Researcher: The target is a PD(D/E)XK endonuclease domain-containing protein from Terriglobales.

Target sequence: MAPMKNQGLSTAVKSTGIKDRGHQTQWAAQFAVASELCKRGYEVAFTSGHTTPVADLMVVSPIAKKMFLVDVKGLYRKNPWLINRKLQREDLYYVLAYVPQNEPNQFFIMTQQQTMQLIQDNLNKRSKADDYRVTGFAFNVASPYSVSPYGEWKTLPK

Starting binder: SEDDIEELFREAFEINRRSSSSSSDSSFVRRSARRILRLLEKALKKYKSSRARRLRRRAKRVLRSGSIDVVEVMILVARFFRLASQ

Structure prediction before any mutation:
Amino acid sequence: MAPMKNQGLSTAVKSTGIKDRGHQTQWAAQFAVASELCKRGYEVAFTSGHTTPVADLMVVSPIAKKMFLVDVKGLYRKNPWLINRKLQREDLYYVLAYVPQNEPNQFFIMTQQQTMQLIQDNLNKRSKADDYRVTGFAFNVASPYSVSPYGEWKTLPK
Amino acid sequence: SEDDIEELFREAFEINRRSSSSSSDSSFVRRSARRILRLLEKALKKYKSSRARRLRRRAKRVLRSGSIDVVEVMILVARFFRLASQ
Repeated sequence: MAPMKNQGLSTAVKSTGIKDRGHQTQWAAQFAVASELCKRGYEVAFTSGHTTPVADLMVVSPIAKKMFLVDVKGLYRKNPWLINRKLQREDLYYVLAYVPQNEPNQFFIMTQQQTMQLIQDNLNKRSKADDYRVTGFAFNVASPYSVSPYGEWKTLPK
Repeated sequence: SEDDIEELFREAFEINRRSSSSSSDSSFVRRSARRILRLLEKALKKYKSSRARRLRRRAKRVLRSGSIDVVEVMILVARFFRLASQ
């Protein structure tokens, strides 16, 4: 498993260590996204630990006859989304999942191209600052990509 | 083995990319699909559950069919990963 996803039988932290809220949030987000995808008829598998994964979920749409990858980013508060730039890949999608303790989950679904564009737009707005180690964008920048918990997630292959 | 799992992942996404192309080599896709199905049967022998046995039998049936449905192969790969991640 990756650093936030390196949970096999032992976390990257010790089994008795202080819980990293980000680690728990990431798992909550992945389970929530997987649940929503299963409800919509997708075949879903976690890619944890066994491959050279570029994403968290392997997904098959029987209707679209396509296999694709979903990378999940979870937040429990409305902080900025932190997303690293990656090489372009047409079969990779991002699902940003706001999974707060006391309100309904919210999901934002983007192609990799859309996600990379938002990251680039944010970098351009930060000017020529030398703080290039922080990538991503503000929470509300994802708002146009919001999806209903009650309907199709139309950005994904059907 | 872990090598088999990684090979399955790579082969499945290569077929997915190739099968999406309008001018894809259907012969290559079909040969790759057969290779994936054989690899699935091999990997599934390690698992003793009834779910693994059913999955292996299904892979065998698809391999013996006269026309291999690529989406069925993709589904079988995903179901194998689900089993292997437990």

Modeller: All structures here are computed, and the effects on binding are predicted from them rather than measured.

Researcher: The first variant swaps E to F at position 6 and F to L at 13, both in binder helix 1. E6 touches target T51, and F13 lies against target M58, M67, F68 and L69. What happens?

Modeller: Predicted binding is greatly reduced. No reliable binding arrangement emerges, so contacts cannot explain the loss. The starting design remains the parent, the best so far.

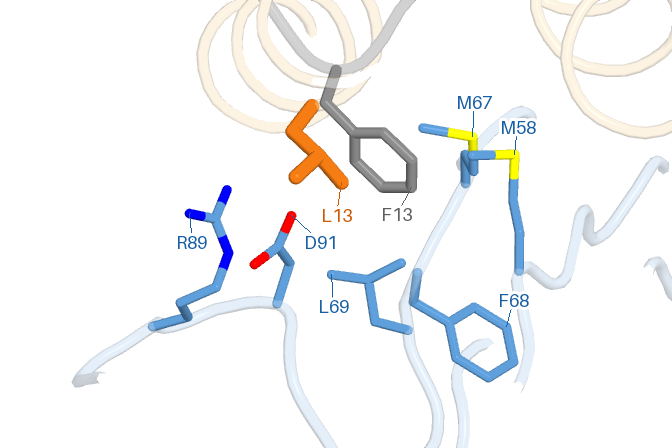
F to L at position 13 near target M58, M67, F68 and L69, with the old side chain gray, the new one orange and the target blue. Throughout, dashed lines are the polar contacts of just the one model drawn; a bond that most other predictions lack is treated as absent in the text.

Researcher: What if F to L at position 13 comes with S to E at 19, a helix 1 site with no lasting target contact?

Modeller: Predicted affinity is lower. L13 keeps target M67 and L69 but loses M58 and F68, although binder F9 gains target T47. Leucine probably fills this hydrophobic patch less fully in this parent.

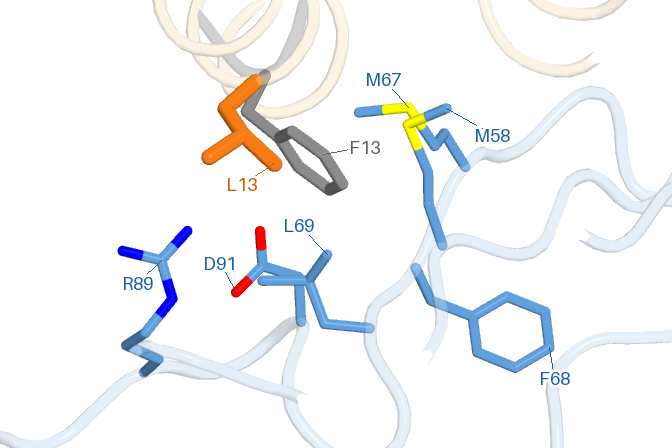
F to L at position 13, beside target M58, M67, F68 and L69.

Researcher: Next come F to N at position 9 and, in helix 4, I to F at 75 and F to L at 81. Both phenylalanines touch target T51 and M58, F9 also reaches L69, and I75 meets target E43 and P62.

Modeller: This variant is far less likely to bind, by the model, and its placement is uncertain. Removing both rings around target M58 may cost hydrophobic burial, but no swap is isolated.

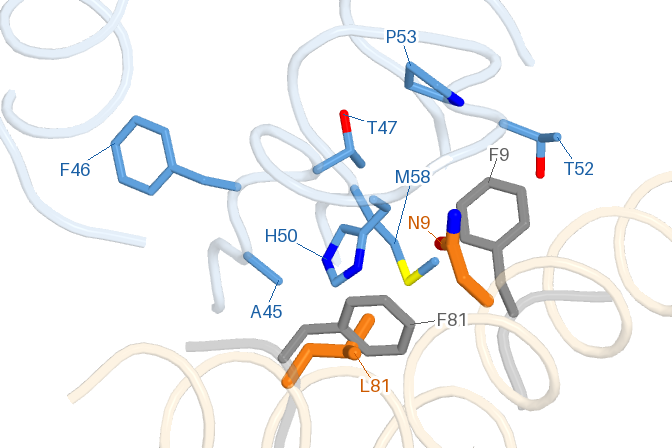
F to N at position 9 and F to L at 81, near target T47, H50 and M58.

Researcher: How about E to V at position 6, R to L at 17 and M to A at 74? E6 touches target T51, R17 sits near the like-charged target R89, and M74, in helix 4, contacts target V60, K66 and M67.

Modeller: The combination is predicted to be very harmful and gives no dependable complex. Any relief of charge repulsion may be outweighed by the gap alanine would leave at 74.

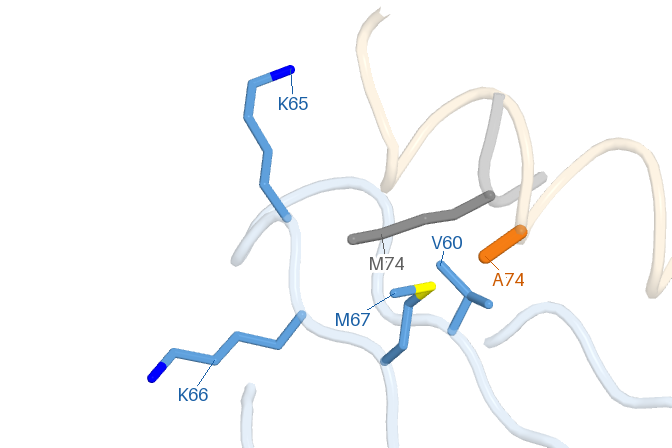
M to A at position 74, facing target V60, K66 and M67.

Researcher: Suppose F to W at position 9 joins F to L at 13, changing two rings that share target M58 and L69.

Modeller: Predicted binding is reduced. W9 keeps target M58 but trades T51 and L69 for T47, H50, T52 and P53, while L13 holds only M67 and L69. The new contacts apparently do not make up for those lost.

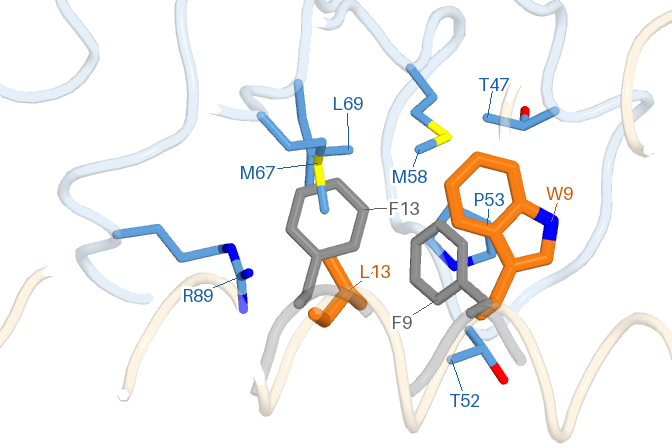
F to W at position 9 and F to L at 13, with target T47, P53, M58, M67 and L69.

Researcher: Another variant has E to F at position 2, M to Y at 74 and R to H at 79. E2 grazes target H50, M74 rests on target V60, K66 and M67, and R79 forms a salt bridge with target E43.

Modeller: Predicted affinity is much lower. F2 settles against target H50 and Y74 keeps methionine's partners, but H79 makes only a hydrogen bond to target E43. Binder F13 and I75 also lose target M58 and P62, respectively. The missing charge pair is one plausible cause.

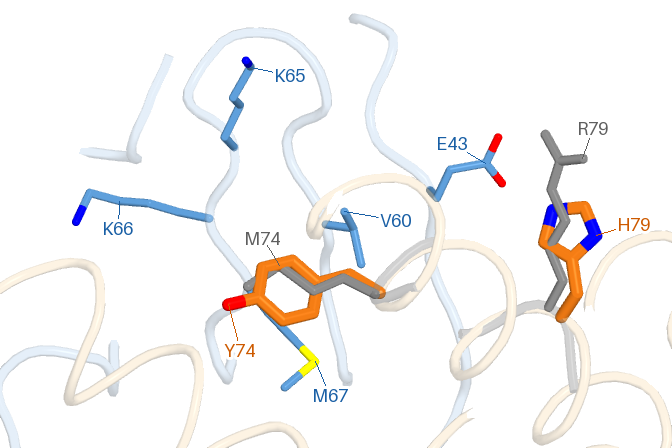
M to Y at position 74 and R to H at 79, with target E43, V60, K66 and M67.

Researcher: And A to L at position 78 with F to M at 81? In helix 4, A78 only brushes target E43, A45, M58 and V60, while F81 contacts target T51 and M58.

Modeller: By the model, it is less likely to bind. L78 presses on all of alanine's neighbours plus target V44 and V59, while M81 keeps only M58. Leucine may crowd the target's strands, or the ring at 81 may be missed.

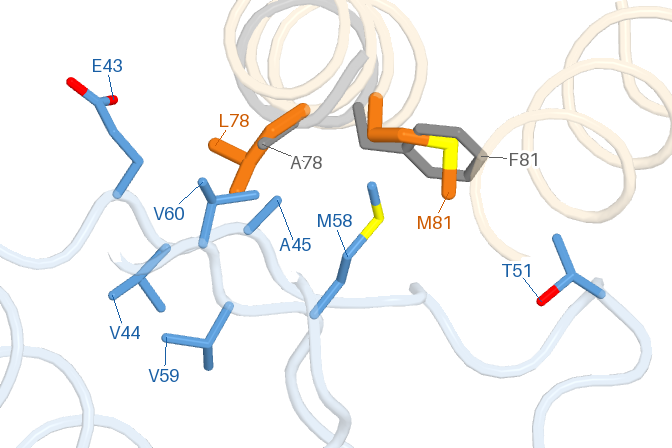
A to L at position 78 and F to M at 81, against target E43, A45, T51, M58 and V60.

Researcher: Consider V to Y at position 71, I to Y at 75 and R to V at 82. V71 touches target K65, and I75 target E43 and P62. R82 forms a salt bridge with E43 and a hydrogen bond to the target's V44 backbone.

Modeller: Predicted binding is sharply reduced, and the binder finds no convincing position. Valine cannot supply arginine's polar bonds, and two tyrosines may be too bulky.

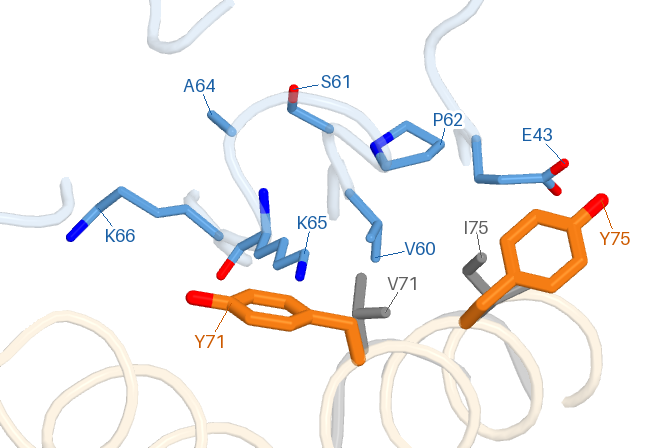
V to Y at position 71 and I to Y at 75, laid onto the parent's pose near target E43, P62 and K65.

Researcher: What about I to M at position 75 and R to L at 82, changing those same two partners of target E43?

Modeller: That is predicted to be very harmful. M75 touches target E43 and V60, but L82 merely skims target V44 and A45, with neither salt bridge nor backbone hydrogen bond. This suggests R82 is an anchor, though it has not changed alone.

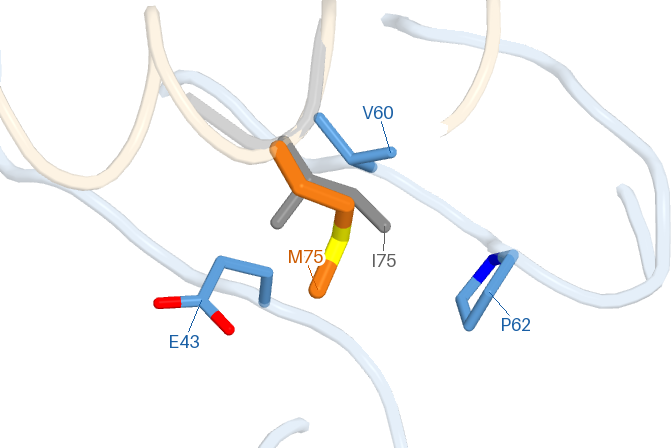
I to M at position 75, beside target E43, V60 and P62.

Researcher: Take I to V at position 75 with V to F at 77. I75 meets target E43 and P62, while V77 just reaches target M58 and M67.

Modeller: Predicted affinity is lower. F77 now rests on target M58 and M67, and binder E2 and S85 gain target H50, but V75 loses target P62. The contacts, mostly gains, do not readily explain the result.

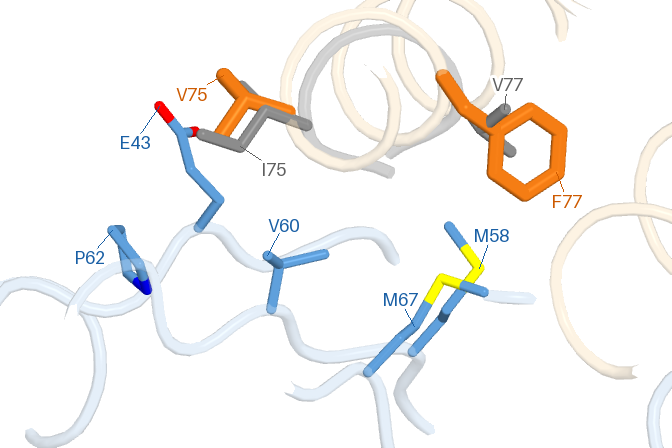
I to V at position 75 and V to F at 77, with target E43, M58, P62 and M67.

Researcher: What follows from F to M at position 13, R to Y at 17 and F to H at 81? F13 covers target M58 and M67 through L69, R17 lies near target R89, and F81 touches target T51 and M58.

Modeller: The model finds this variant much less likely to bind, with no trustworthy interface. Replacing two hydrophobic rings, one with polar histidine, may weaken the cover over target M58.

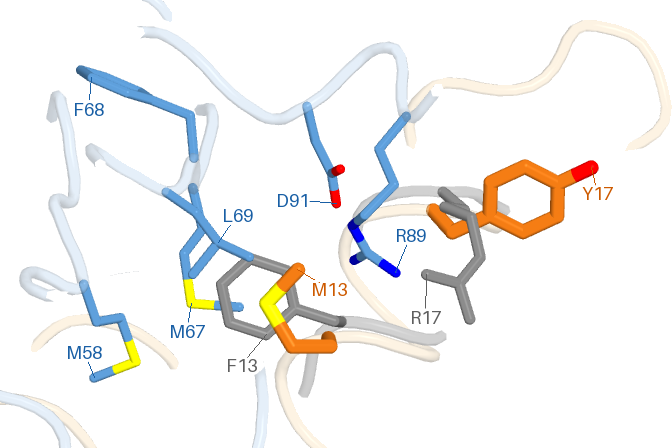
F to M at position 13 and R to Y at 17, near target M67, L69 and R89.

Researcher: In helix 1, how do A to K at position 12 and N to D at 16 fare? Both original residues touch target M67, and N16 hydrogen-bonds to its backbone.

Modeller: Predicted binding is greatly reduced, leaving the geometry unresolved. Aspartate cannot donate a hydrogen bond as asparagine's amide can, and lysine may fit poorly beside methionine. Either could contribute.

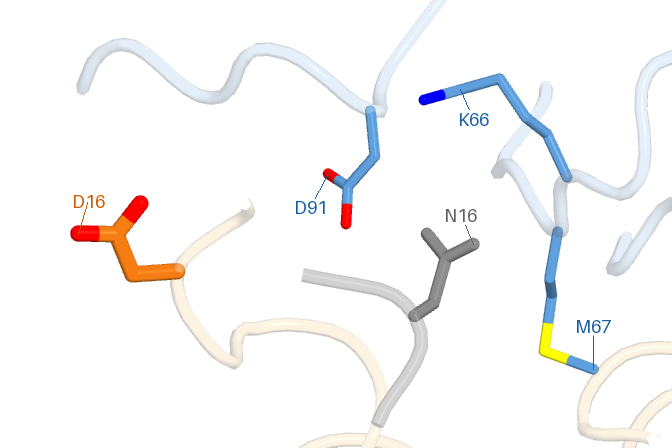
N to D at position 16, laid onto the parent's pose near target K66, M67 and D91.

Researcher: Now take F to L at position 9 and M to F at 74. F9 contacts target T51, M58 and L69, and M74 contacts target V60, K66 and M67.

Modeller: Predicted binding is improved, and both swaps pass into the new parent. L9 touches target H50, T51 and M58, while F74 keeps methionine's partners. A rigid ring may fill that site better, or leucine may suit the target's H50 loop, but the effects cannot be separated.

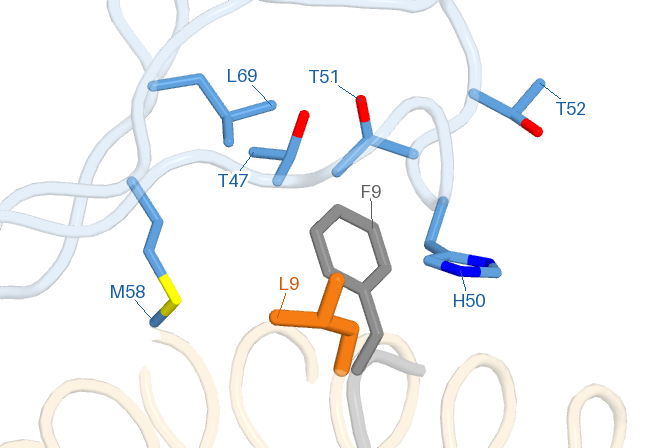
F to L at position 9, among target H50, T51, M58 and L69.

Researcher: On that parent come F to L at position 13, R to Q at 30 and E to D at 72. F13 now touches target M67, F68 and L69. R30 in helix 2 and E72 in helix 4 have no consistent target partner.

Modeller: Predicted affinity is higher, so this becomes the parent, with all three swaps. L13 keeps target M67 and L69, and Q30 and D72 stay off the interface. Binder D69 gains a salt bridge to target K65, while binder L9 and A12 ease away from target M58 and M67.

Earlier variants with L13 fared worse, but their parent's F13 touched target M58, a contact already absent here. The ring may therefore matter less now, or the other swaps may help indirectly.

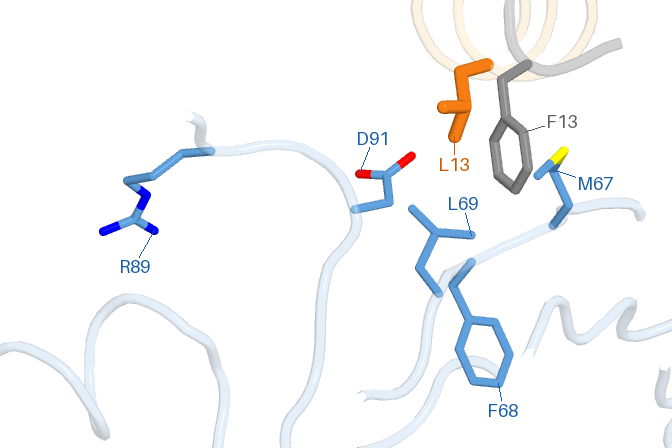
F to L at position 13, next to target M67, F68 and L69.

Researcher: What of S to Y at position 19, S to K at 65 in helix 3, and V to P at 70? Neither serine holds a target contact, and V70 grazes the target's K65.

Modeller: Predicted binding is essentially unchanged, and the parent stays. Y19 leans on target K65, while binder P70 and K65 make no persistent contact. Touching a flexible lysine at the rim probably adds little.

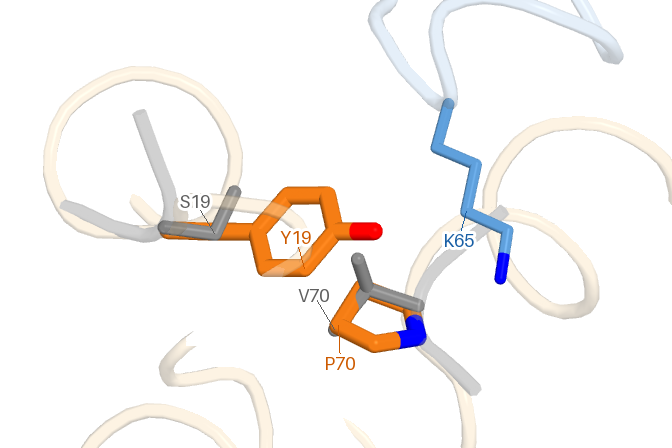
S to Y at position 19 and V to P at 70, near target K65.

Researcher: And S to R at position 32 with V to A at 77? S32, in helix 2, is off the interface, while V77 sits against target M58 in this parent.

Modeller: The pair is predicted to be harmful. R32 finds no regular partner and A77 scarcely reaches target M58, so lost hydrophobic packing at 77 is the likelier cause.

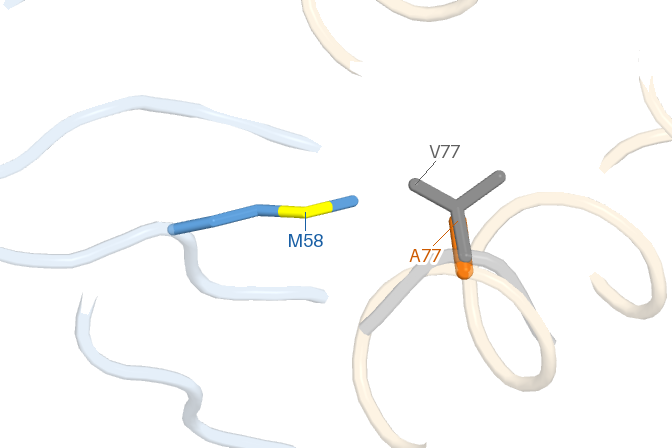
V to A at position 77, opposite target M58.

Researcher: Helix 1 then takes I to L at position 5, A to G at 12 and L to K at 13. I5 touches target H50, A12 brushes target M67, and L13 contacts target M67 and L69.

Modeller: Predicted affinity is far lower, and the binder cannot be placed reliably. Lysine would put charge on a hydrophobic patch, and glycine may loosen the helix.

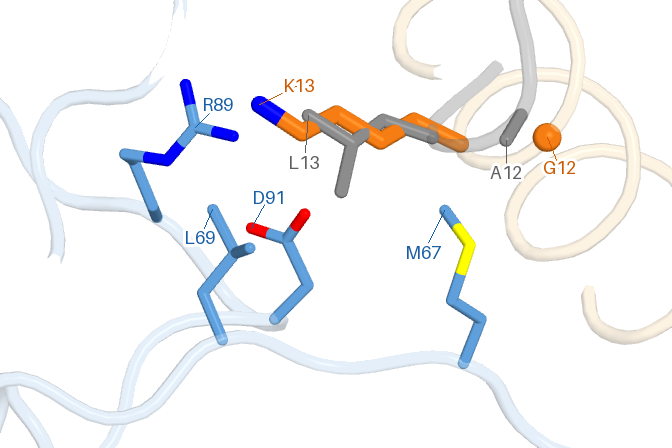
A to G at position 12 and L to K at 13, near target M67 and L69.

Researcher: How about S to D at position 20 and L to I at 40? S20, in helix 1, lightly touches target K66, and L40, in helix 2, has no stable target contact.

Modeller: The swaps are predicted to be harmless but bring no clear gain, so neither is kept. D20 forms a salt bridge with target K66, and I40 stays off the interface. The charge pair may only repay the cost of shedding water.

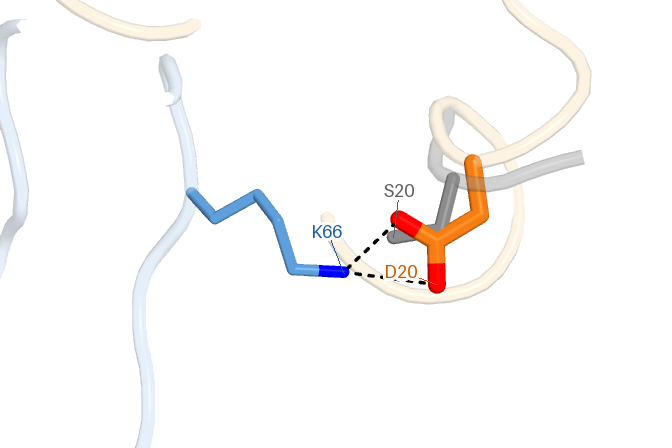
S to D at position 20, beside target K66.

Researcher: Which design is best overall?

Modeller: The one carrying F to L at positions 9 and 13, R to Q at 30, E to D at 72 and M to F at 74. Its predicted binding is greatly improved over the start, and its interface is modelled with confidence.

Final binder: SEDDIEELLREALEINRRSSSSSSDSSFVQRSARRILRLLEKALKKYKSSRARRLRRRAKRVLRSGSIDVVDVFILVARFFRLASQ

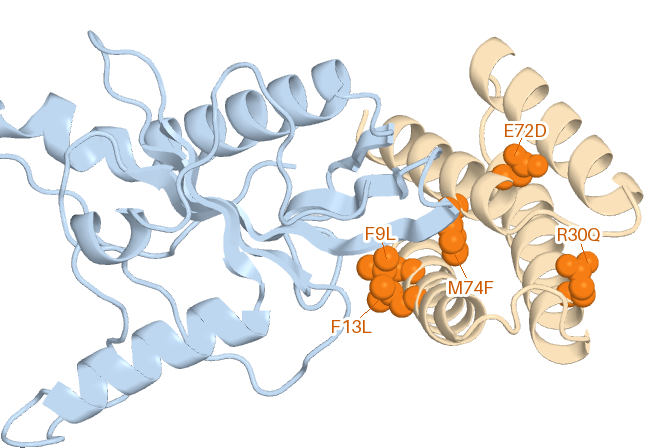
The whole final complex, with the target pale blue, the binder pale orange and side chains that differ from the start as orange spheres.

Researcher: What does this target want from a binder?

Modeller: The predictions favor two helices laying hydrophobic side chains across the target's strands. Binder F74 covers target V60, K66 and M67, L13 meets target M67 and L69, and V77, a small A78 and an aromatic F81 gather around target M58. Leucine serves at 9 alongside F74, and binder E2 and I5 rest on target H50.

They also favor polar anchors around that patch: arginines at 79 and 82 pairing with target E43, with binder I75 packed alongside, and binder D69 pairing with target K65. Binder R82 and N16 hydrogen-bond to the target backbone at V44 and M67, respectively.

They disfavor removing those arginines or that amide, putting charge at 12 or 13, shrinking 74 or 77 to alanine, replacing F81, and adding bulk at 77 or 78. Each warning is inferred from combined swaps. Extra contacts alone do not ensure higher predicted affinity, and a swap that loses in one combination can belong to a winner in another.